# Mutating a nanobody against Cas2

The target is the CRISPR-associated endoribonuclease Cas2 from Epsilonproteobacteria.

Target sequence: MKLHDYIICYDISDKKRLVKISKLLEKTAARIQYSIYFYPKVAKECIDDLVEKLNKLINQEEDDIRIYKIDIKNSIHLKSGIDLQNPFVI

Starting nanobody, numbered sequentially along the chain: EVQLVESGGGVVQPGGSLRLSCAASGFTSNPLVMLWYRQAAGIERELIASIDMGGSADYVDSVKGRFTISRDNSENTMYLQMNSLRAEDTGLYYCAALTYDARRPELYEYWGQGTLVTVSS

Here is the predicted structure of the unmutated complex.
Amino acid sequence: MKLHDYIICYDISDKKRLVKISKLLEKTAARIQYSIYFYPKVAKECIDDLVEKLNKLINQEEDDIRIYKIDIKNSIHLKSGIDLQNPFVI
Amino acid sequence: EVQLVESGGGVVQPGGSLRLSCAASGFTSNPLVMLWYRQAAGIERELIASIDMGGSADYVDSVKGRFTISRDNSENTMYLQMNSLRAEDTGLYYCAALTYDARRPELYEYWGQGTLVTVSS
């Protein structure tokens, strides 16, 4: 079984849909920026399940959700501390 | 102190069942992912089952349909129900948990000490 690391980025037009999507993502992944969640060590069935749930919540014509597979080991983080101006998810 | 403690291992005949538990303590939030690994003698440690914080699970083909991973976030415990056990399931079973701390943007990985499962006639 292969595990992958993902970031989930979204731009949701409607406030009610935004609340539902962010609540789903909070139960599944870790928020790292305002509209970006980190979903690490994810198996295929798990990402497929999340995509299915998100598809049920979005408006296909107005909303934009992008899920990128990343190489966290080779990624660069320029700031290691918490940005005190951003909400803390965990 | 963060700890993962496995239990439920033992000796069972082929075709039998066991239920493993992984009790997690000392975590400030629910782990993002919890995992079961197994290691047989002379073989690399193998990831066999995964469950995310929301309860979605996946398995390697060799255990799919026989093993069920679950977690109870209110008790901070993960389980592995193992049915239709075979001799090749013999090994040391480890649980692992992954957490993310946004204050220090690092992924932390924690391991238990393992519980032994022996499938023998």
């Amino acid at each position: 079984m292969k595990l992958h690391d993902y970031i989930i980025c979204y731009d949701i037009s409607d406030k009610k849909r935004l609340v539902k999507i962010s609540k789903l993502l909070e139960k599944t992944a870790a928020r790292i920026q305002y509209s970006i969640y980190f979903y690490p060590k994810v198996a295929k069935e798990c990402i497929d399940d999340l995509v299915e749930k998100l598809n049920k919540l979005i408006n296909q014509e107005e909303d934009d959700i992008r899920i990128y597979k990343i190489d966290i080991k080779n990624s660069i983080h320029l700031k290691s501390g918490i940005d005190l101006q951003n909400p803390f998810v965990i | 102190e963060v700890q993962l403690v496995e239990s439920g291992g033992g000796v069972v005949q082929p075709g039998g069942s066991l239920r493993l538990s992984c009790a997690a303590s000392g975590f400030t939030s629910n782990p993002l992912v919890m995992l079961w690994y197994r290691q047989a003698a002379g073989i690399e440690r193998e990831l066999i089952a995964s469950i995310d914080m929301g309860g979605s699970a996946d398995y390697v083909d060799s255990v799919k349909g026989r093993f069920t991973i679950s977690r109870d976030n209110s008790e901070n415990t993960m389980y592995l129900q193992m049915n239709s056990l075979r001799a090749e399931d013999t090994g040391l079973y480890y649980c692992a948990a992954l957490t993310y701390d946004a204050r220090r943007p690092e992924l932390y990985e924690y391991w238990g000490q393992g519980t032994l499962v022996t499938v023998s006639s």

Every structure and every change in binding described here is a prediction, not a measurement.

## Round 1: R104K

With R104K in CDR3, the nanobody is expected to bind better than the starting design. Neither arginine nor lysine holds a steady contact with the target, so there is no direct explanation. Elsewhere, binder D52 settles against target Y39, while binder S50 leaves target M1. This variant becomes the reference, the best design so far and the base for further mutations.

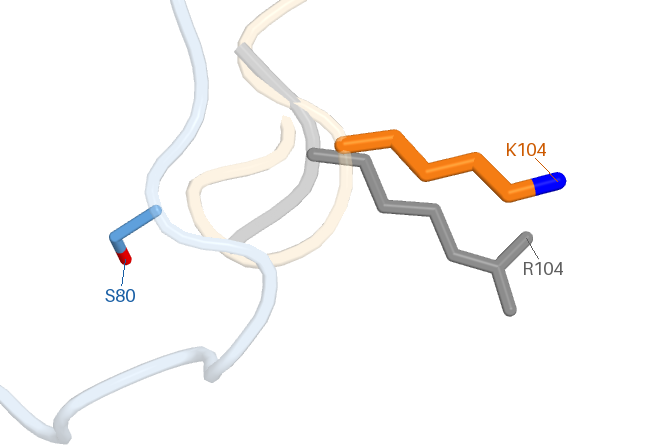
R104K near target S80, with the old side chain in gray, the new one in orange and the target in blue. Dashes in these pictures mark polar contacts in a single prediction; a bond that most other predictions lack is treated as absent in the text.

## Round 2: M53V

Predicted binding drops sharply with M53V in CDR2. In the reference, methionine lies against target K27 and T28; with valine, the complex cannot be placed reliably. A short, branched side chain probably cannot reach across this helical surface as methionine does, and M53 stays.

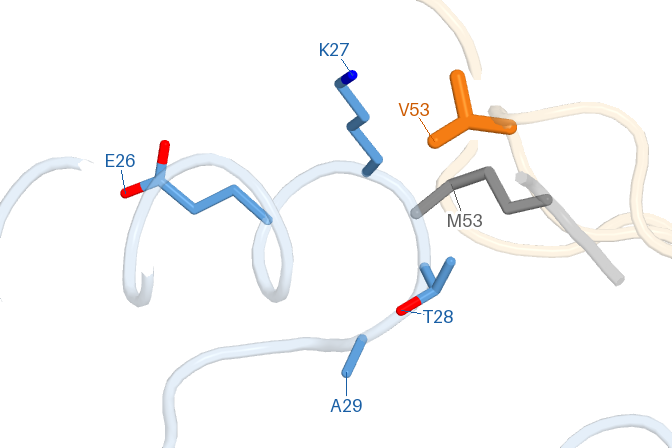
M53V beside target E26, K27, T28 and A29.

## Round 3: P105R

The computed consequence of P105R in CDR3 is weaker binding. Proline rests on target H77, whereas arginine only grazes H77 and K79, and the nanobody shifts. Binder V33 gains a contact with target K41, but binder S56 loses both its packing on target C46 and its hydrogen bond to D49. Such losses may outweigh the gains, and the reference is unchanged.

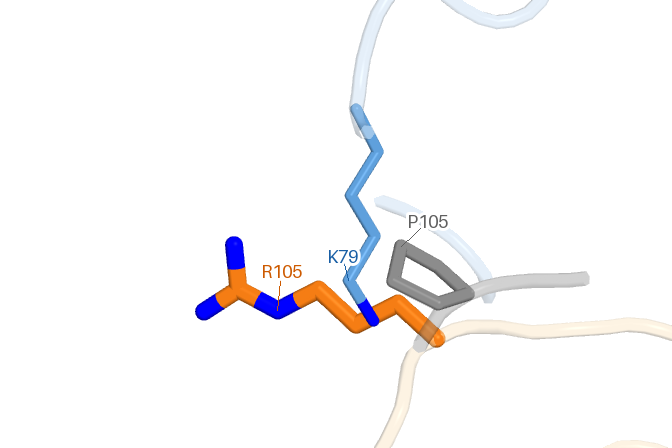
P105R near target K79, with the old binder laid onto the new pose.

## Round 4: D58F

The modeling suggests that D58F in CDR2 greatly loosens binding. Aspartate sits against target M1, A43 and E45 and hydrogen-bonds to the backbone of K44 and E45, despite the nearby negative charge of E45. Phenylalanine yields no convincing arrangement of the complex, plausibly because its bulky ring cannot accept those bonds. D58 is retained.

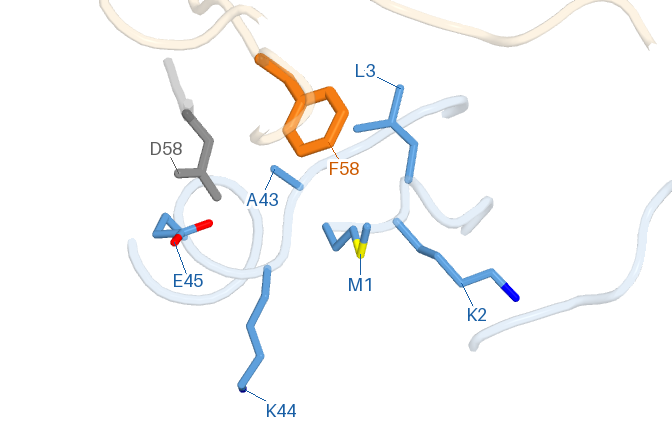
D58F among target M1, L3, A43, K44 and E45.

## Round 5: M53I

M53I in CDR2 is predicted to make a far worse binder. As with valine, methionine's contacts with target K27 and T28 give way to an uncertain placement. Isoleucine is hydrophobic and about as large as methionine, so I suspect that reach and an unbranched shape are what count. The reference keeps M53.

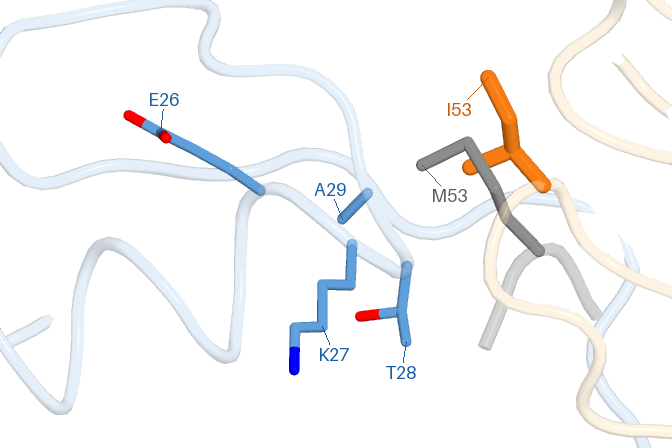
M53I alongside target E26, K27, T28 and A29.

## Round 6: E106A

Once E106A is made in CDR3, binding is expected to fall far below the reference. Glutamate has no persistent target contact, yet the alanine variant finds no dependable binding geometry. The contacts do not explain this, though an effect on loop shape or overall charge is possible. E106 stays.

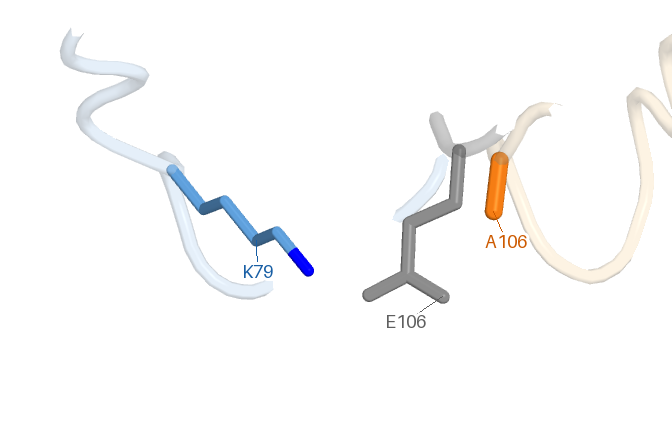
E106A near target K79, with the variant laid onto the earlier design's pose.

## Round 7: P105G

Predicted binding goes up with P105G in CDR3. Glycine only brushes target H77, where proline makes a firmer contact. Meanwhile binder S50 regains target M1 and binder L98 reaches target P40, although binder L107 loses target K41. Arginine also replaces the proline ring and fares worse, so the benefit may lie in glycine's small size or unusual backbone freedom. P105G joins R104K in the reference.

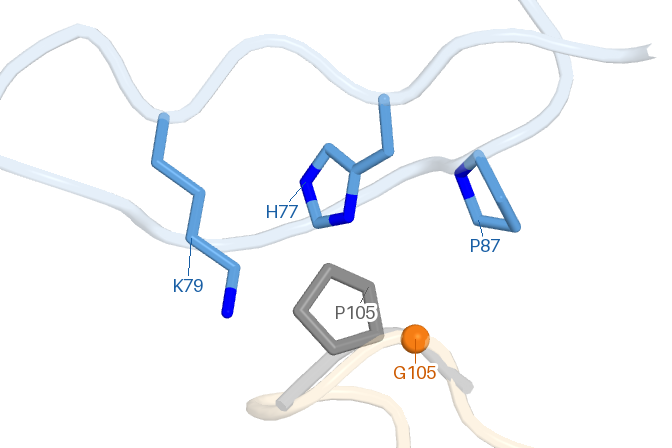
P105G with target H77, K79 and P87.

## Round 8: L107I

The modeled result of L107I in CDR3 is much weaker binding. Leucine covers target F38 and P40; isoleucine keeps F38 but trades P40 for I72. In CDR2, binder S50, D52 and S56 also lose packing. Moving the branch toward the backbone may spoil the fit at P40 and disturb the wider interface, and L107 is kept.

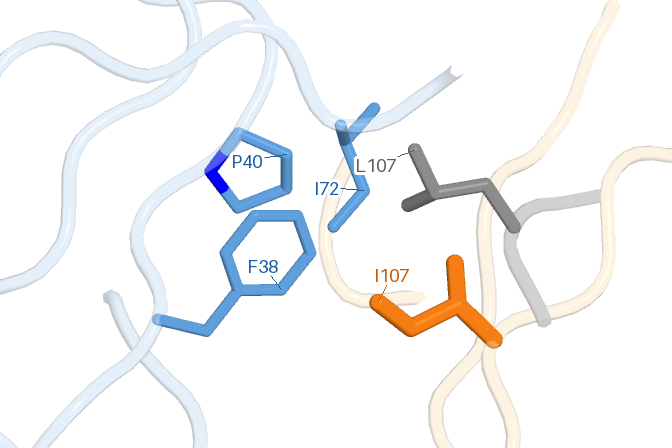
L107I beside target F38, P40 and I72.

## Round 9: L35I

The modeled complex suggests that L35I in CDR1 loosens binding relative to the reference. Leucine leans on target L3, which isoleucine scarcely reaches, and binder S50 comes off target M1. Leucine's shape seems better suited to this hydrophobic patch at the target's N-terminus, so the mutation is not carried forward.

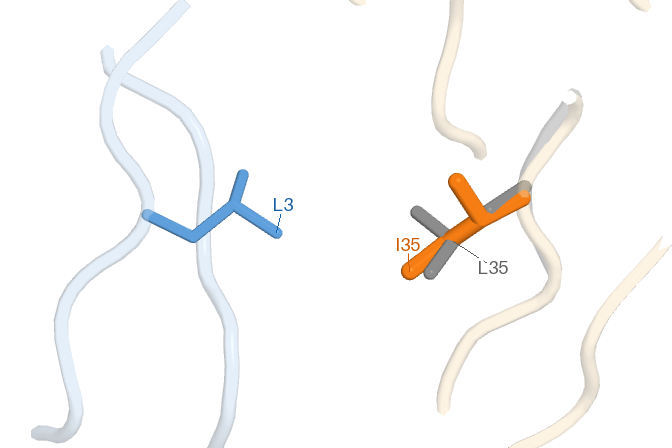
L35I next to target L3.

## Round 10: L98A

L98A in CDR3 probably makes a better binder, according to the prediction. Leucine touches target P40 and K41, while alanine keeps only K41, and binder E109 now forms a salt bridge with that lysine. My reading is that the smaller side chain leaves room for the charges to pair. L98A enters the reference alongside R104K and P105G.

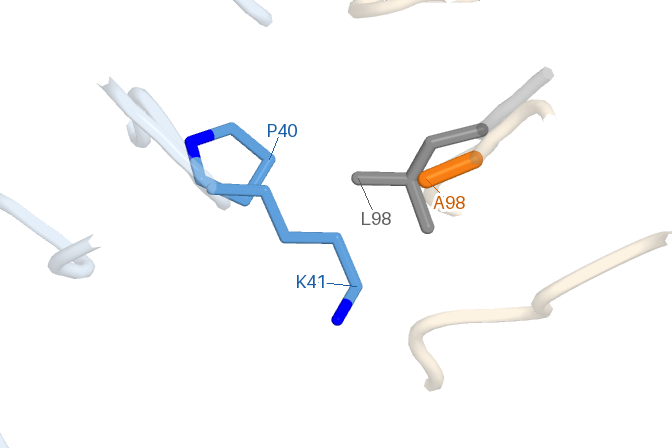
L98A with target P40 and K41.

## Round 11: V33W

With V33W in CDR1, binding is expected to decrease steeply. Valine sits against target K41, and with tryptophan no trustworthy complex emerges. The indole is probably too large for the space beside that lysine. V33 remains.

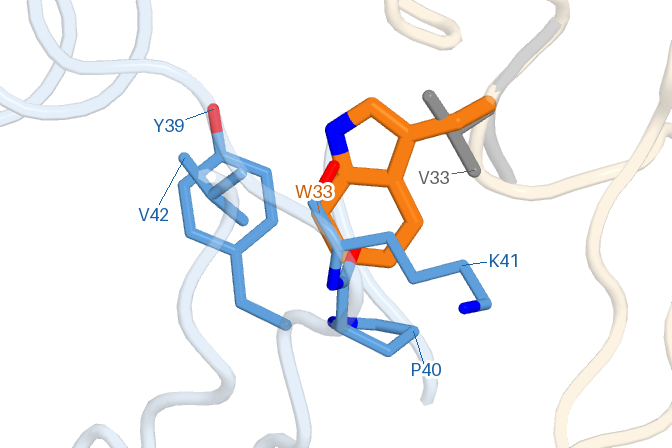
V33W near target Y39, P40, K41 and V42, with the variant laid onto the earlier design's pose.

## Round 12: D52F

Computed binding goes down a long way with D52F in CDR2. Aspartate both touches and hydrogen-bonds to target Y39. Phenylalanine spreads over target T28, Y39, V42 and C46 but cannot make that bond, while binder M53 loses target T28 and binder S56 loses target C46. The ring appears to gain contacts at its neighbors' expense, and D52 stays.

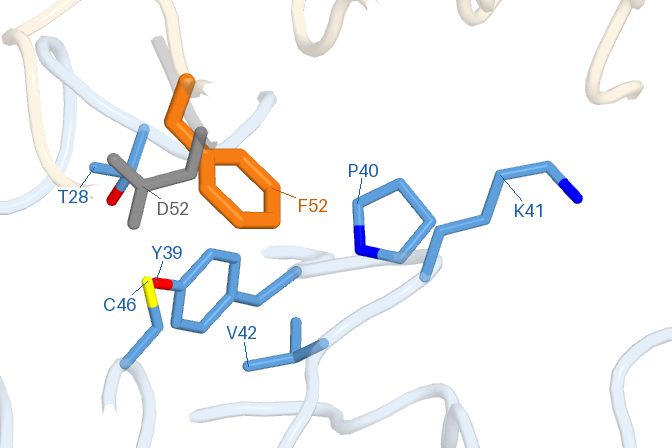
D52F among target T28, Y39, V42 and C46.

## Round 13: S56E

The predicted consequence of S56E in CDR2 is weakened binding. Both side chains lie against target C46 and D49, but serine's hydroxyl also hydrogen-bonds to D49. Glutamate loses that bond and puts one negative charge close to another, which likely accounts for the decline. The reference keeps S56.

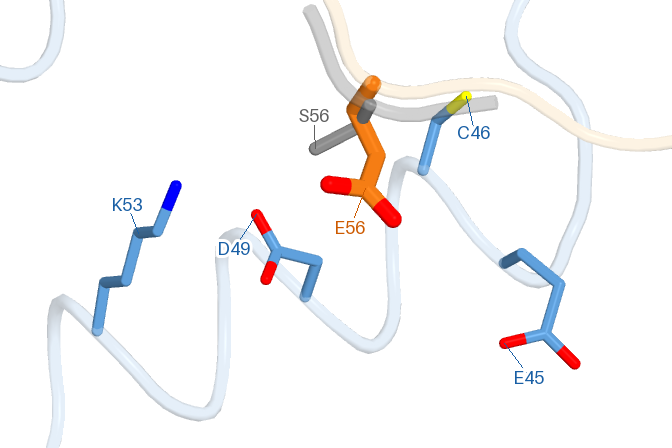
S56E beside target E45, C46, D49 and K53.

## Round 14: D58N

The model indicates that D58N in CDR2 loosens binding severely. Asparagine still touches target M1 and A43, but loses the packing on E45 and the hydrogen bonds to the backbone of K44 and E45. Binder L35, M53 and S56 lose contacts too. Since the two side chains are nearly the same size, the carboxylate itself seems to matter, and D58 is kept.

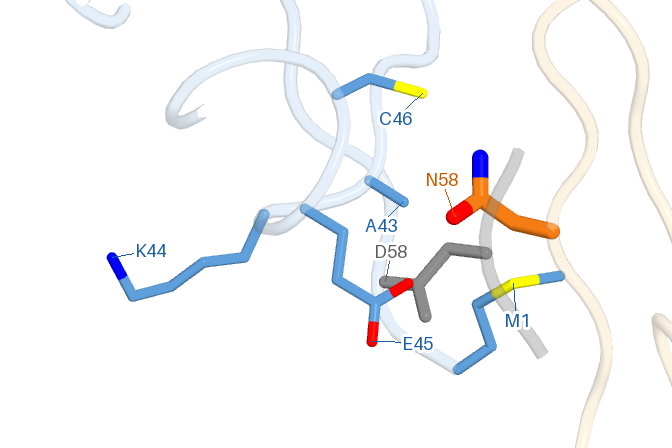
D58N with target M1, A43, K44, E45 and C46.

## Round 15: D58L

D58L in CDR2 is likely, on the computed evidence, to be a far worse binder. Leucine preserves the packing against target M1, A43 and E45, but not the backbone hydrogen bonds, and binder L35, D52 and S56 each lose a contact. Together with phenylalanine and asparagine, this argues that filling the site is not enough without those bonds. The reference stands.

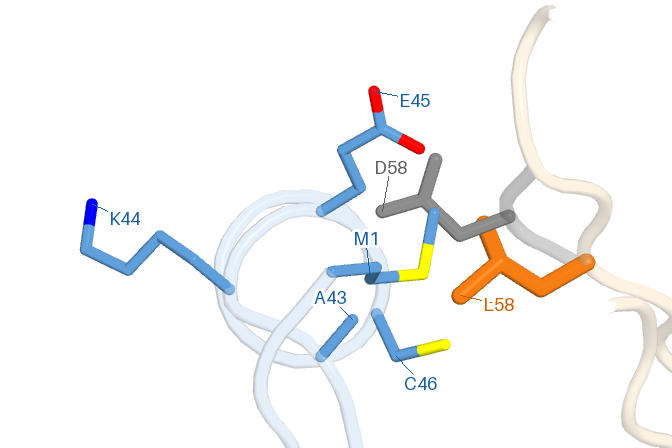
D58L near target M1, A43, K44, E45 and C46.

## Round 16: L107Y

Once L107Y is made in CDR3, binding is expected to be much weaker than in the reference. Leucine now rests on target P40 alone, and tyrosine adds F38 and I72. However, binder L35 leaves target L3, and binder S56 loses its hold on target C46 and D49. As with isoleucine, a different shape here seems to unsettle CDR2, so L107 stays.

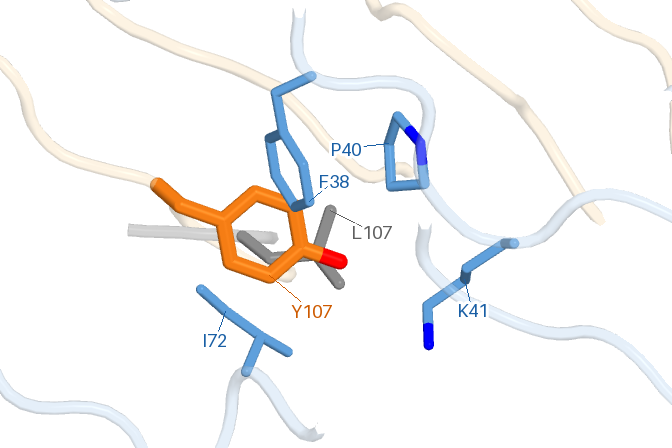
L107Y among target F38, P40, K41 and I72.

## Round 17: A102V

Predicted binding stays about level with A102V in CDR3. Alanine and valine both touch target I32, and binder M53 picks up target A29. The position appears to tolerate the extra bulk without profiting from it, and the reference keeps alanine.

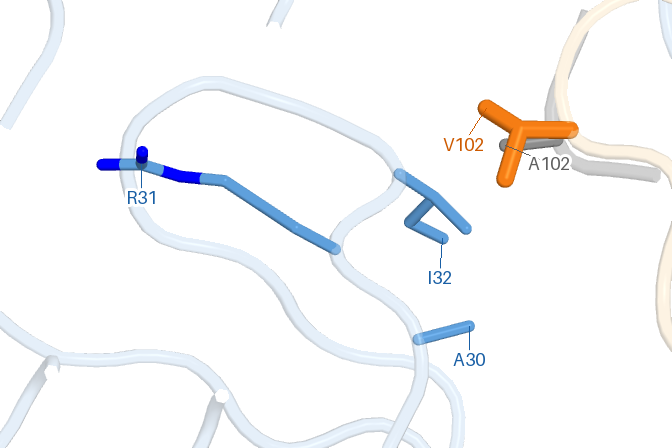
A102V beside target A30, R31 and I32.

## The design with R104K, P105G and L98A

The best design of the series carries R104K, P105G and L98A, all in CDR3. It is predicted to bind far better than the start, and its interface is modeled with confidence.

Final sequence: EVQLVESGGGVVQPGGSLRLSCAASGFTSNPLVMLWYRQAAGIERELIASIDMGGSADYVDSVKGRFTISRDNSENTMYLQMNSLRAEDTGLYYCAAATYDARKGELYEYWGQGTLVTVSS

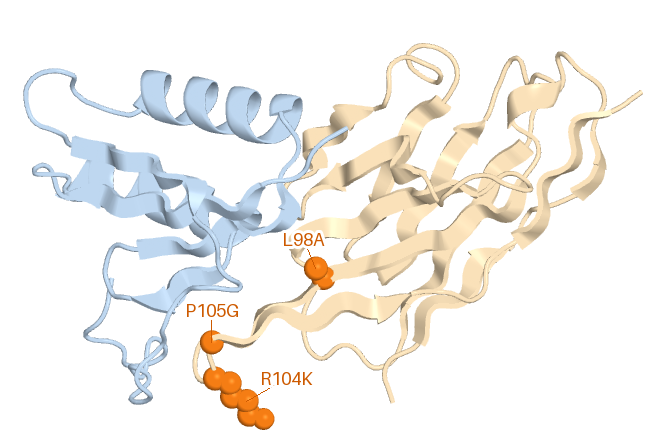
The whole final complex, with the target in pale blue, the binder in pale orange and the side chains that differ from the start as orange spheres.

## What this target wants from a binder

The predictions favor short, precisely placed polar side chains in CDR2. Binder D58 hydrogen-bonds to the target backbone at K44 and E45, binder D52 to target Y39, and binder S56 to target D49. Every replacement tried at these positions lowers predicted binding, even the conservative D58N.

Around them, the models favor hydrophobic side chains of particular shapes: a long, unbranched M53 on target K27 and T28, a compact V33 on target K41, and leucines at binder positions 35 and 107 on target L3 and P40, respectively. Binder L32 and Y100 meet the surface around target A30, and framework L47 and V60 meet target M1, but those four positions are untested.

In CDR3, the predictions prefer glycine at 105, lysine at 104 and alanine at 98, which may let binder E109 pair with target K41. They also favor keeping binder E106, although it has no lasting contact, while position 102 accepts alanine or valine.

What they disfavor is aromatic bulk at binder positions 33, 52, 58 and 107, beta-branching at 35, 53 and 107, arginine at 105, and a negative charge facing target D49. In these models, extra local packing does not pay when it comes with the loss of the CDR2 hydrogen bonds.